Editing a minibinder against an Aeromonas veronii tail fiber assembly protein

A loop glutamate, set just ahead of a strand bearing two phenylalanines, marks this site on the tail fiber assembly protein of Aeromonas veronii. A 90-residue minibinder covers the strand and a nearby helix, mainly with its own helices 3 and 4. All structures and outcomes here are computed predictions, not measurements.

Target: MGIYFSAHEMGFFSSELYEQATMPADVKPVTQQDYLRLLDGMSQGHHLGADDQGEPMLLPPTTATTEQLAGIAKAEQSTRLREAADAIAPLLYLETTNQLSDTETMMLANWRQYTVEVSRANQQPGWPSTISWPVKPG

Starting binder: SENERLLAEVRSELIELAESIAAGDSSAEELAERAERIYKKAEKADPDDRVARRYRGAARNLIIILREYPDLGEGKPLRAGLMDIRYALQ

Predicted structure:
């Protein structure tokens, strides 16, 4: 499985999804570790660029308005709330049928606390620029 | 022109896709199918147009995220795809 970067296209290609012959001639391989590092930086507002050798690099965030930062933060909040709801649903079924183990009881409580903290993220003093997200349970 | 029409359509579809990602109301498979349709449409535009390049690049990267990393199609990788789309639309 290979991820490739093209400075000409300013973007990524995957050998799994695209035939080699359809890739730009200037593609360079990118390790999975580097790809994930680049995605992490992009998720935080950096954007993709290329160095003089055609290798991918992160460029500093553009000047982001409060509105743009709020959109990013709301998306993160929504994603985390959905994930918590999905984790809680089977535990609620077990609770309703009195089948929770001690470990599952603890996990349900942890996800509930996580849900409350995520739902209140917009009340943090640093919202939307600097947000302290709770650690996901288990 | 036909190029301008295509890019306007792709832009509109990218905006809607970004809104769906931000809302969190679509499955990874639905998002991937939409991104693939957007990518194919964007490929019909002038290959040397800088805007067309940005649009197809954002769609292509999202497809990679959603198809190659399905367990990571939510959270940080999906957020990276959202930010890439928003950057392309600037």
């Amino acid at each position: 499985m290979g991820i490739y970067f093209s400075a000409h296209e300013m973007g990524f290609f995957s050998s799994e999804l695209y035939e080699q012959a359809t890739m730009p001639a200037d593609v360079k391989p990118v390790t999975q570790q580097d790809y994930l590092r680049l995605l992490d930086g992009m998720s935080q507002g950096h954007h993709l660029g290329a160095d003089d050798q055609g290798e991918p690099m992160l460029l500093p965030p553009t000047t982001a308005t409060t509105e743009q930062l709020a959109g990013i933060a709301k998306a993160e909040q929504s994603t985390r709330l959905r994930e918590a709801a999905d984790a809680i649903a089977p535990l609620l079924y077990l609770e309703t049928t009195n089948q929770l183990s001690d470990t599952e009881t603890m996990m349900l409580a942890n996800w509930r606390q996580y849900t409350v903290e995520v739902s209140r993220a917009n009340q943090q003093p640093g919202w939307p620029s600097t947000i302290s997200w709770p650690v996901k349970p288990g | 022109s036909e190029n301008e029409r295509l890019l306007a359509e792709v832009r509109s579809e990218l905006i809607e896709l970004a809104e769906s990602i931000a809302a969190g109301d679509s499955s990874a498979e639905e998002l991937a199918e939409r991104a693939e349709r957007i990518y194919k449409k964007a490929e019909k535009a002038d290959p040397d147009d800088r805007v067309a390049r940005r649009y197809r690049g954002a769609a292509r990267n999202l497809i990679i995220i959603l198809r190659e990393y399905p367990d990571l199609g939510e959270g940080k990788p999906l957020r990276a795809g959202l930010m890439d789309i928003r950057y392309a639309l600037q």

The first mutant is Arg67Ile/Arg79Gly. Binder Arg67 rests on target Leu17, while Arg79 bonds to the target's Ser43 backbone and pairs with its Glu76. Here is what the edits do: they sharply lower predicted affinity. Ile67 keeps the leucine contact, but Gly79 hardly reaches the serine. Glycine probably costs both packing and helix stability.

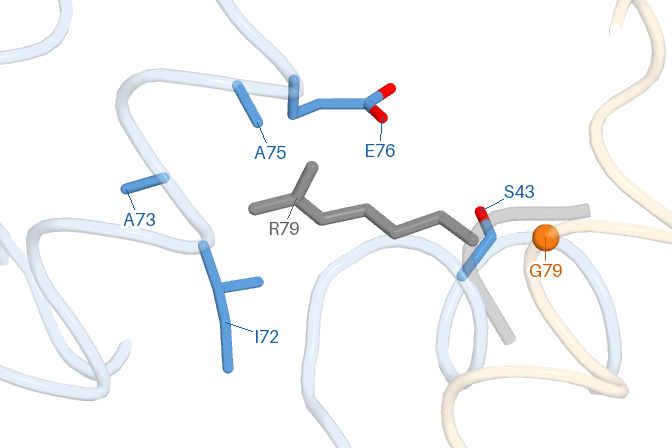
Arg79Gly near target Ser43 and Glu76, with the old side chain gray, the new orange and target residues blue. Each close-up shows one of several predicted models, with close polar atoms joined by dashes; a bond that most other predictions lack is treated as absent in the text.

Arg53Thr/Arg79Val/Ala80Met replaces Arg79 again, plus Arg53, on target His8 and Glu9, and Ala80, against target Leu39, Met42 and Ser43. This mutant is predicted to bind far less tightly than the start. No reliable pose emerges, though methionine might crowd the alanine's niche.

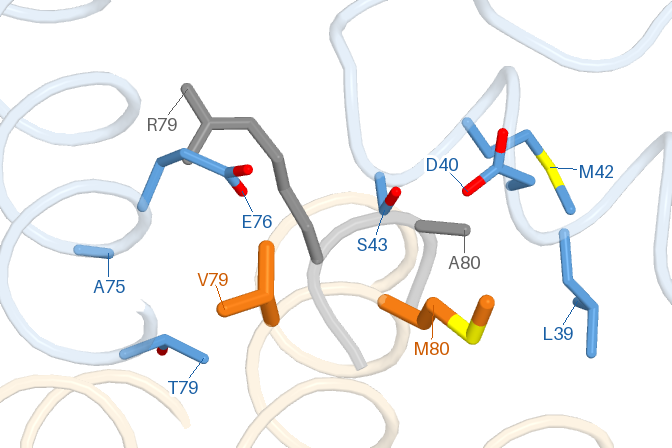
Ala80Met and Arg79Val near target Leu39, Met42 and Ser43.

Tyr69Met/Pro77Asp changes a loop tyrosine lying on target Gln32 and Tyr35, and a proline grazing target Leu39. The predicted consequence is weakened binding. Met69 adds target Met1 and Leu36, but binder Asn61 and Ile64 leave target Tyr35. Position 69 may prefer a ring, or the aspartate may be unwelcome.

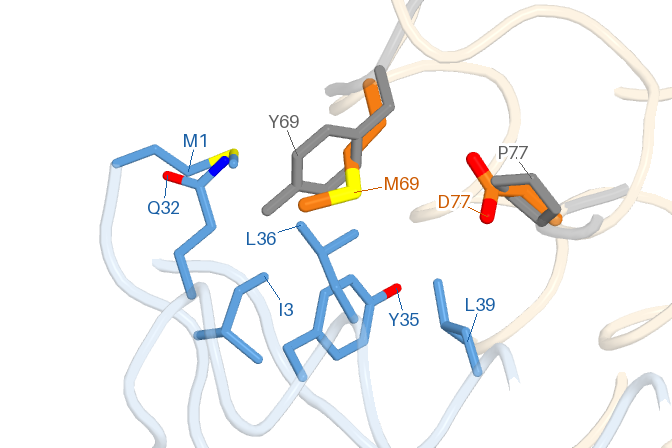
Tyr69Met/Pro77Asp near target Gln32, Tyr35 and Leu39.

Arg53His/Glu68Phe/Asp84Asn/Tyr87Arg alters residues that meet, respectively, target His8 and Glu9, Ser14 and Glu16, Met42, and His47. There is reason to expect much weaker binding. Phe68 lies on target Met1, Glu16 and Leu17, and Asn84 and Arg87 keep their partners. The shorter His53 loses the backbone hydrogen bond, one plausible cause.

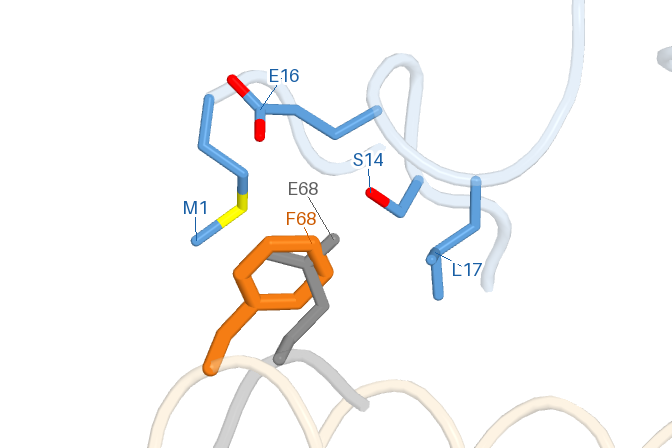
Glu68Phe near target Met1, Glu16 and Leu17.

In Arg67Tyr/Glu68Asn/Met83Asn, the arginine touches target Leu17, the glutamate bonds to target Ser14 close to Glu16, and the methionine covers target Met42 and Ser43. The binder carrying these edits far outperforms the start in modelled binding and becomes the best design so far. Tyr67 hydrogen-bonds to target Glu16, Asn68 touches target Met1, and Asn83 bonds to the target's Met42 and Ser43 backbone. New hydrogen bonds and relief of charge repulsion probably share the credit.

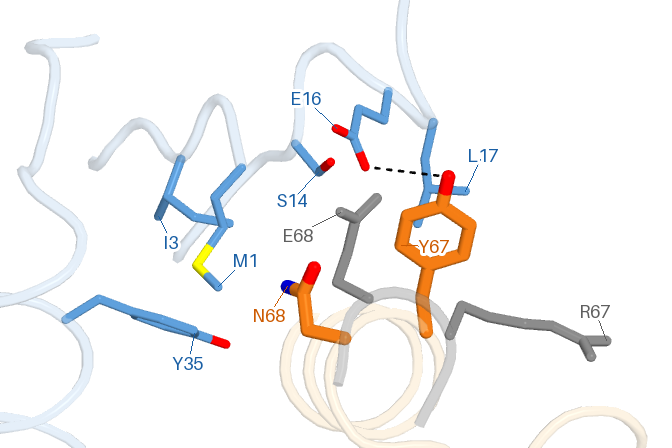
Glu68Asn and Arg67Tyr near target Met1, Glu16 and Leu17.

Building on that design, Ile63Leu/Asn68Ile changes residues that brush target Leu17 and rest on target Met1. Predicted affinity falls. Leu63 has no lasting contact, while Ile68 adds target Ile3 and Tyr35, so the contacts do not readily explain the loss.

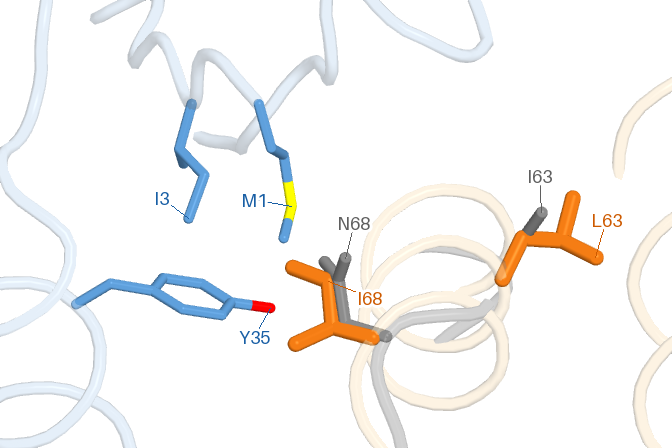
Asn68Ile and Ile63Leu with target Met1, Ile3 and Tyr35.

Arg53Lys/Arg60His/Ile65Lys/Tyr67Phe includes Arg60, which pairs with target Glu9 and contacts the target's Phe12, Phe13 and Tyr18. The others touch target His8 and Glu9, Leu39, and Glu16 and Leu17. This mutant is expected to bind far less tightly than the best design so far. The pose shifts, His60 keeps the aromatic contacts without the salt bridge, and Phe67 lacks the hydroxyl for target Glu16. Lys65 may also pay for placing charge against the target's nonpolar Leu39 and Met42.

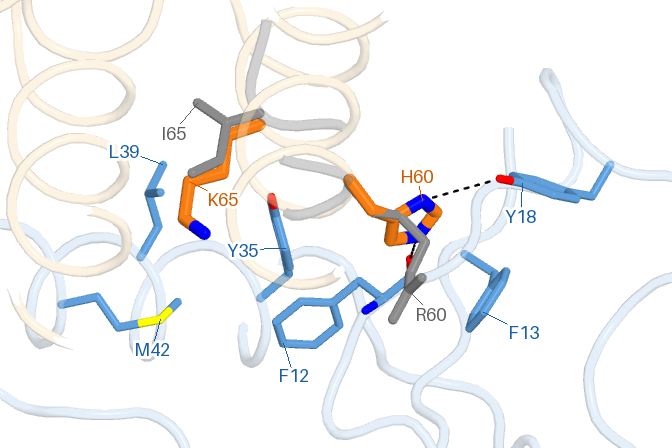
Arg60His and Ile65Lys near target Phe13, Tyr18 and Leu39.

Ile64Tyr/Tyr67His/Asn68Ile replaces the isoleucine seated on target Phe12, Phe13 and Ser14, and the partners of target Glu16, Leu17 and Met1. The computed consequence is greatly weakened binding. Tyr64 reaches target Ile3 and Tyr35 instead of the phenylalanines, and His67 and Ile68 make only glancing contact. Binder Arg60 loses its salt bridge, perhaps displaced by the added bulk.

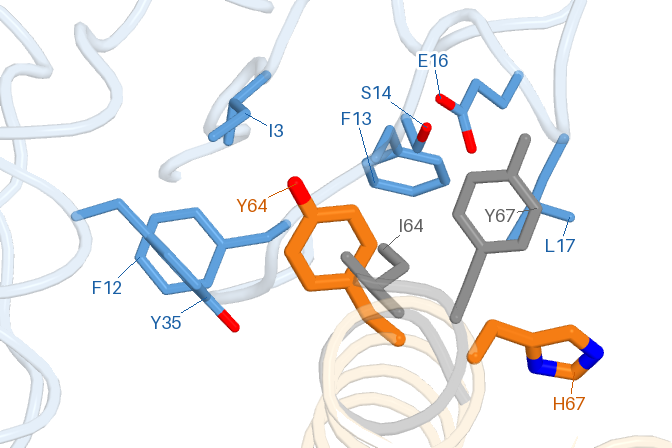
Ile64Tyr and Tyr67His near target Phe12, Phe13 and Glu16.

Asn68Met/Ala80Tyr changes the asparagine on target Met1 and the alanine against target Leu39, Met42 and Ser43. Binding is expected to be much weaker. Met68 reaches target Ile3 and Glu16, and Tyr80 bonds to target Asp40, but the pose moves and binder Tyr67 loses target Glu16. The new ring is probably too large for this spot.

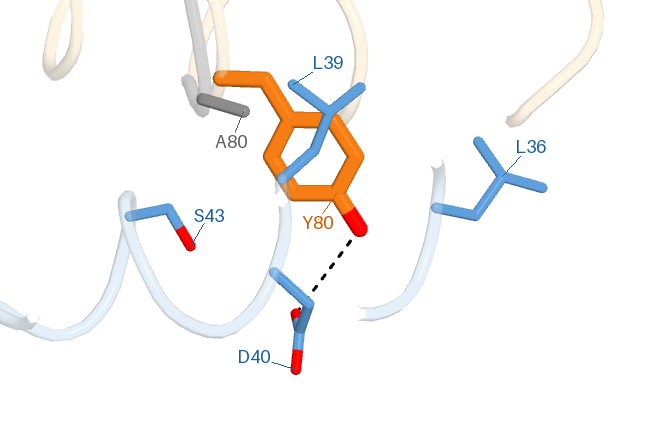
Ala80Tyr near target Leu39, Asp40 and Ser43.

Ala22Glu/Tyr39Glu replaces an alanine outside the interface and a helix 2 tyrosine that skims target Tyr18. This binder outperforms the best design so far in predicted binding, and both edits are kept. Glu39 hydrogen-bonds to target Tyr18, which binder Ile64 now touches too. A carboxylate suits a phenolic hydroxyl and likely helps, although Glu22 could contribute indirectly.

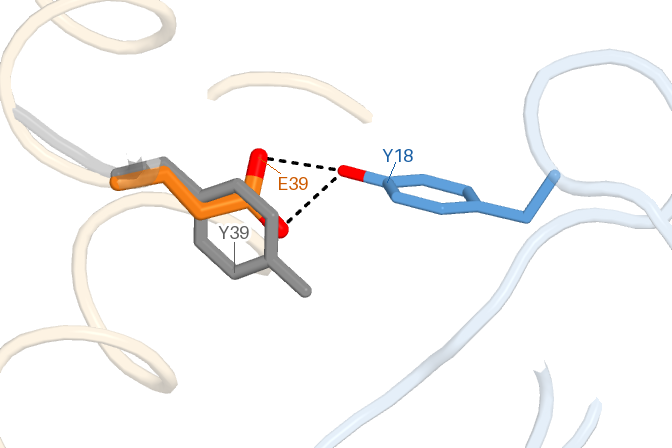
Tyr39Glu beside target Tyr18.

Glu13Leu/Glu36Lys changes two residues with no stable target contact. Predicted affinity stays about the same, and the edits are not kept. Neither replacement engages the target, which probably explains the result.

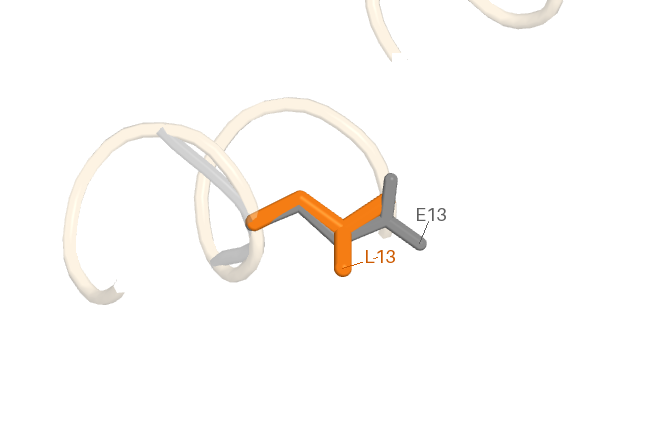
Glu13Leu, with no target residue close enough to draw.

Arg53Lys/Arg60Phe/Ile64Val/Asp84Leu removes two arginines contacting target Glu9, the isoleucine on the target's phenylalanines, and the aspartate on target Met42. The mutant is predicted to bind far less tightly than the best design so far. Its placement is too uncertain to read contacts, but lost charge pairing is a reasonable suspect.

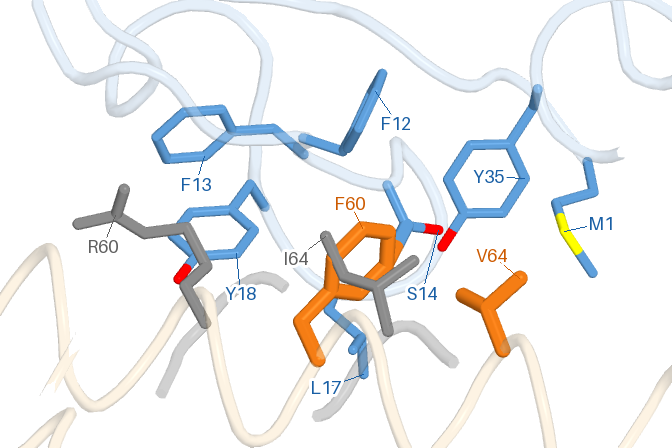
Ile64Val and Arg60Phe near target Phe12, Phe13 and Tyr18.

In Ala8Glu/Asn83Leu/Tyr87Thr/Gln90Arg, Asn83 bonds to the target's Met42 and Ser43 backbone, Tyr87 bonds to target His47, and the others lack steady partners. The modelled consequence is weakened binding. Leu83 merely rests on target Ser43, while Thr87 and Arg90 graze target His47 and Thr62. The lost hydrogen bonds likely matter.

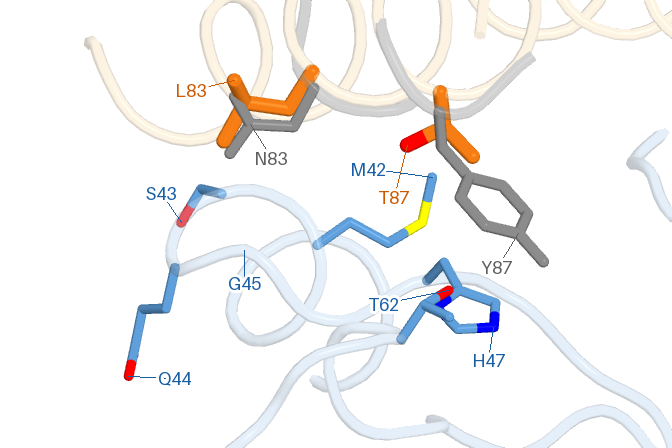
Asn83Leu and Tyr87Thr near target Met42, Ser43 and His47.

Arg11Asp/Arg60Leu changes one arginine outside the interface and another that contacts target Glu9, Phe13 and Tyr18. There is reason to expect far weaker binding. Leu60 still touches both rings but cannot form the salt bridge. This suggests that packing alone is insufficient here, though Asp11 might also disturb the binder's fold.

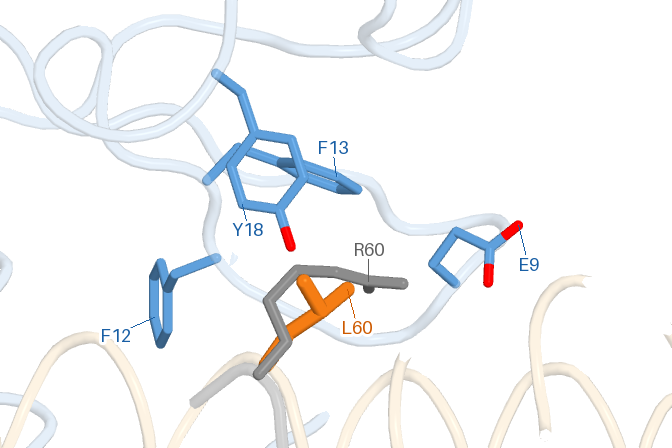
Arg60Leu near target Glu9, Phe13 and Tyr18.

In Arg50Tyr/Tyr69Phe/Gly73Ser/Arg79Gln, Tyr69 by now lies on target Leu36 and Arg79 only on target Ser43, while the other two lack steady contacts. This binder beats the best design so far in computed binding, and all four edits carry forward. Tyr50 gathers around target Met10 with binder Arg53 and Arg54, Phe69 spreads over target Met1, Leu36 and Leu39, and Gln79 keeps the serine contact. Wider hydrophobic coverage is the likely gain.

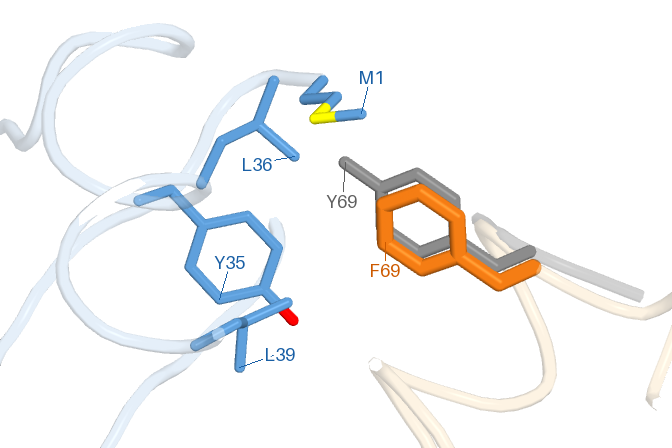
Tyr69Phe near target Met1, Leu36 and Leu39.

Arg56His/Arg60Pro/Gln90Phe replaces the arginines salt-bridged to target Glu9 and a glutamine skimming target Thr62 and Gln68. The edits sharply lower predicted affinity. His56 hydrogen-bonds to the glutamate, Pro60 touches target Phe13 and Tyr18, and Phe90 stays peripheral. Losing the salt bridges probably hurts, and proline may distort helix 3.

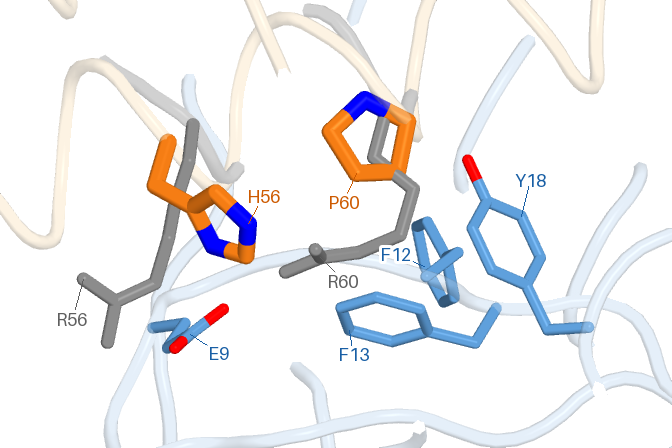
Arg60Pro and Arg56His near target Glu9, Phe13 and Tyr18.

Arg54Ile/Arg56Tyr/Tyr67Val alters the respective partners of target Met10, Glu9, and Glu16 and Leu17. This mutant is modelled as binding far less tightly than the best design so far. Ile54 and Tyr56 disengage, Val67 retains only the leucine, and even binder Arg60 loses its salt bridge. Leaving both target glutamates without these partners is the likely cost.

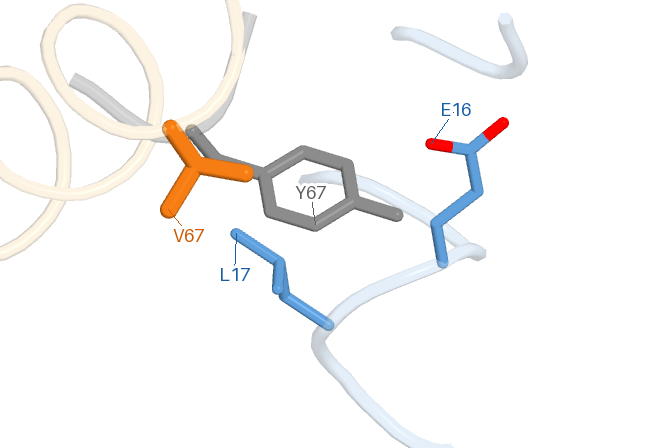
Tyr67Val near target Glu16 and Leu17.

In Arg53Leu/Asn61Trp/Ile64Phe, the first two residues bond to the target backbone at His8 and Phe12, and the isoleucine sits on the target's aromatic patch. The predicted consequence is greatly weakened binding. No dependable pose results, possibly because two large rings cannot fit against the strand.

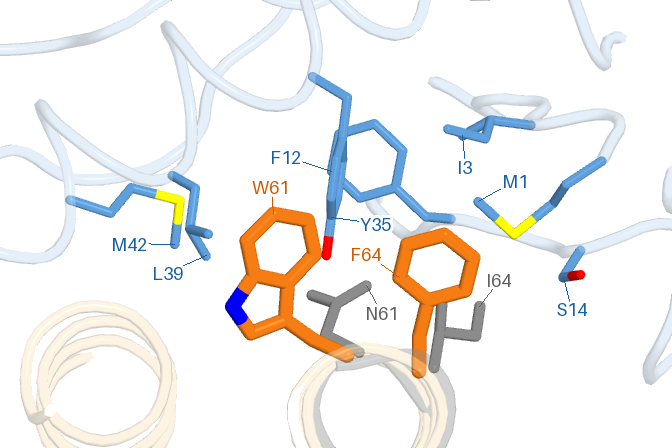
Ile64Phe and Asn61Trp near target Phe12, Ser14 and Tyr35.

Arg53Gln/Ile65Met/Asn83Gly/Tyr87Lys changes the residues on target His8 and Met10, Leu39, Met42 and Ser43, and His47. Much weaker binding is expected. The binder cannot be placed with confidence, so blaming lost backbone hydrogen bonds remains conjecture.

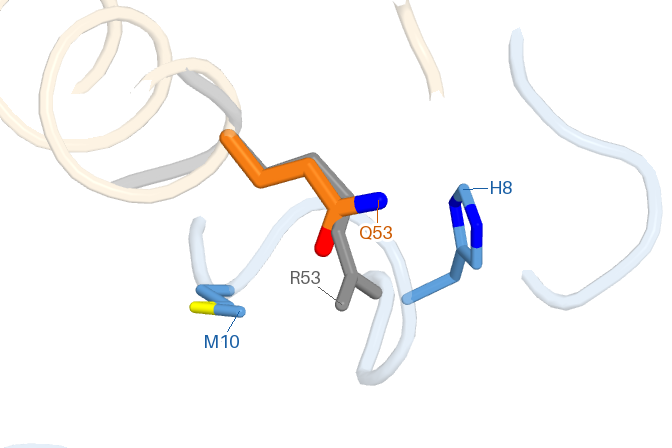
Arg53Gln near target His8 and Met10.

The best design overall carries Ala22Glu/Tyr39Glu/Arg50Tyr/Arg67Tyr/Glu68Asn/Tyr69Phe/Gly73Ser/Arg79Gln/Met83Asn. It has a confidently modelled interface and is predicted to bind far better than the start.

Final binder: SENERLLAEVRSELIELAESIEAGDSSAEELAERAERIEKKAEKADPDDYVARRYRGAARNLIIILYNFPDLSEGKPLQAGLNDIRYALQ

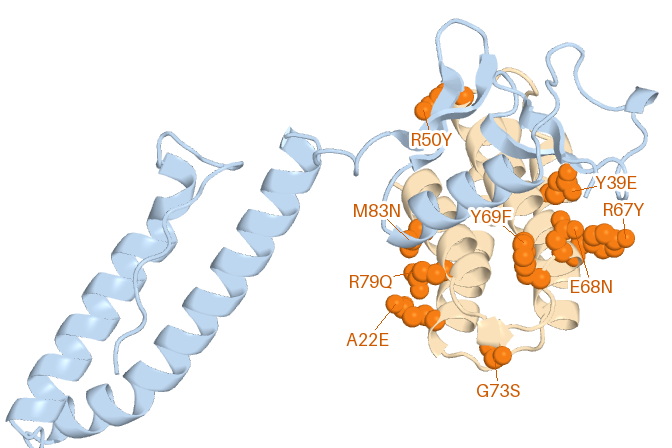
The final complex, with the target pale blue, the binder pale orange and changed side chains as orange spheres.

The predictions favor arginines at binder positions 56 and 60 to pair with target Glu9, Arg53 and Asn61 to bond to the target backbone, and isoleucines at 64 and 65 for the target's aromatic patch and Leu39. Around this core they favor hydrogen-bonding side chains: Glu39 for target Tyr18, Tyr67 for target Glu16, and Asn83 for the backbone of target Met42 and Ser43. Aromatic rings suit binder positions 50, 69 and 87, a neutral polar residue suits 68, and a small one suits 80. They disfavor removing the arginines around target Glu9, adding bulk at 61, 64 or 80, placing an acid beside target Glu16, and introducing glycine or proline into the contact helices. Since every mutant combines edits, each single-position preference is an inference.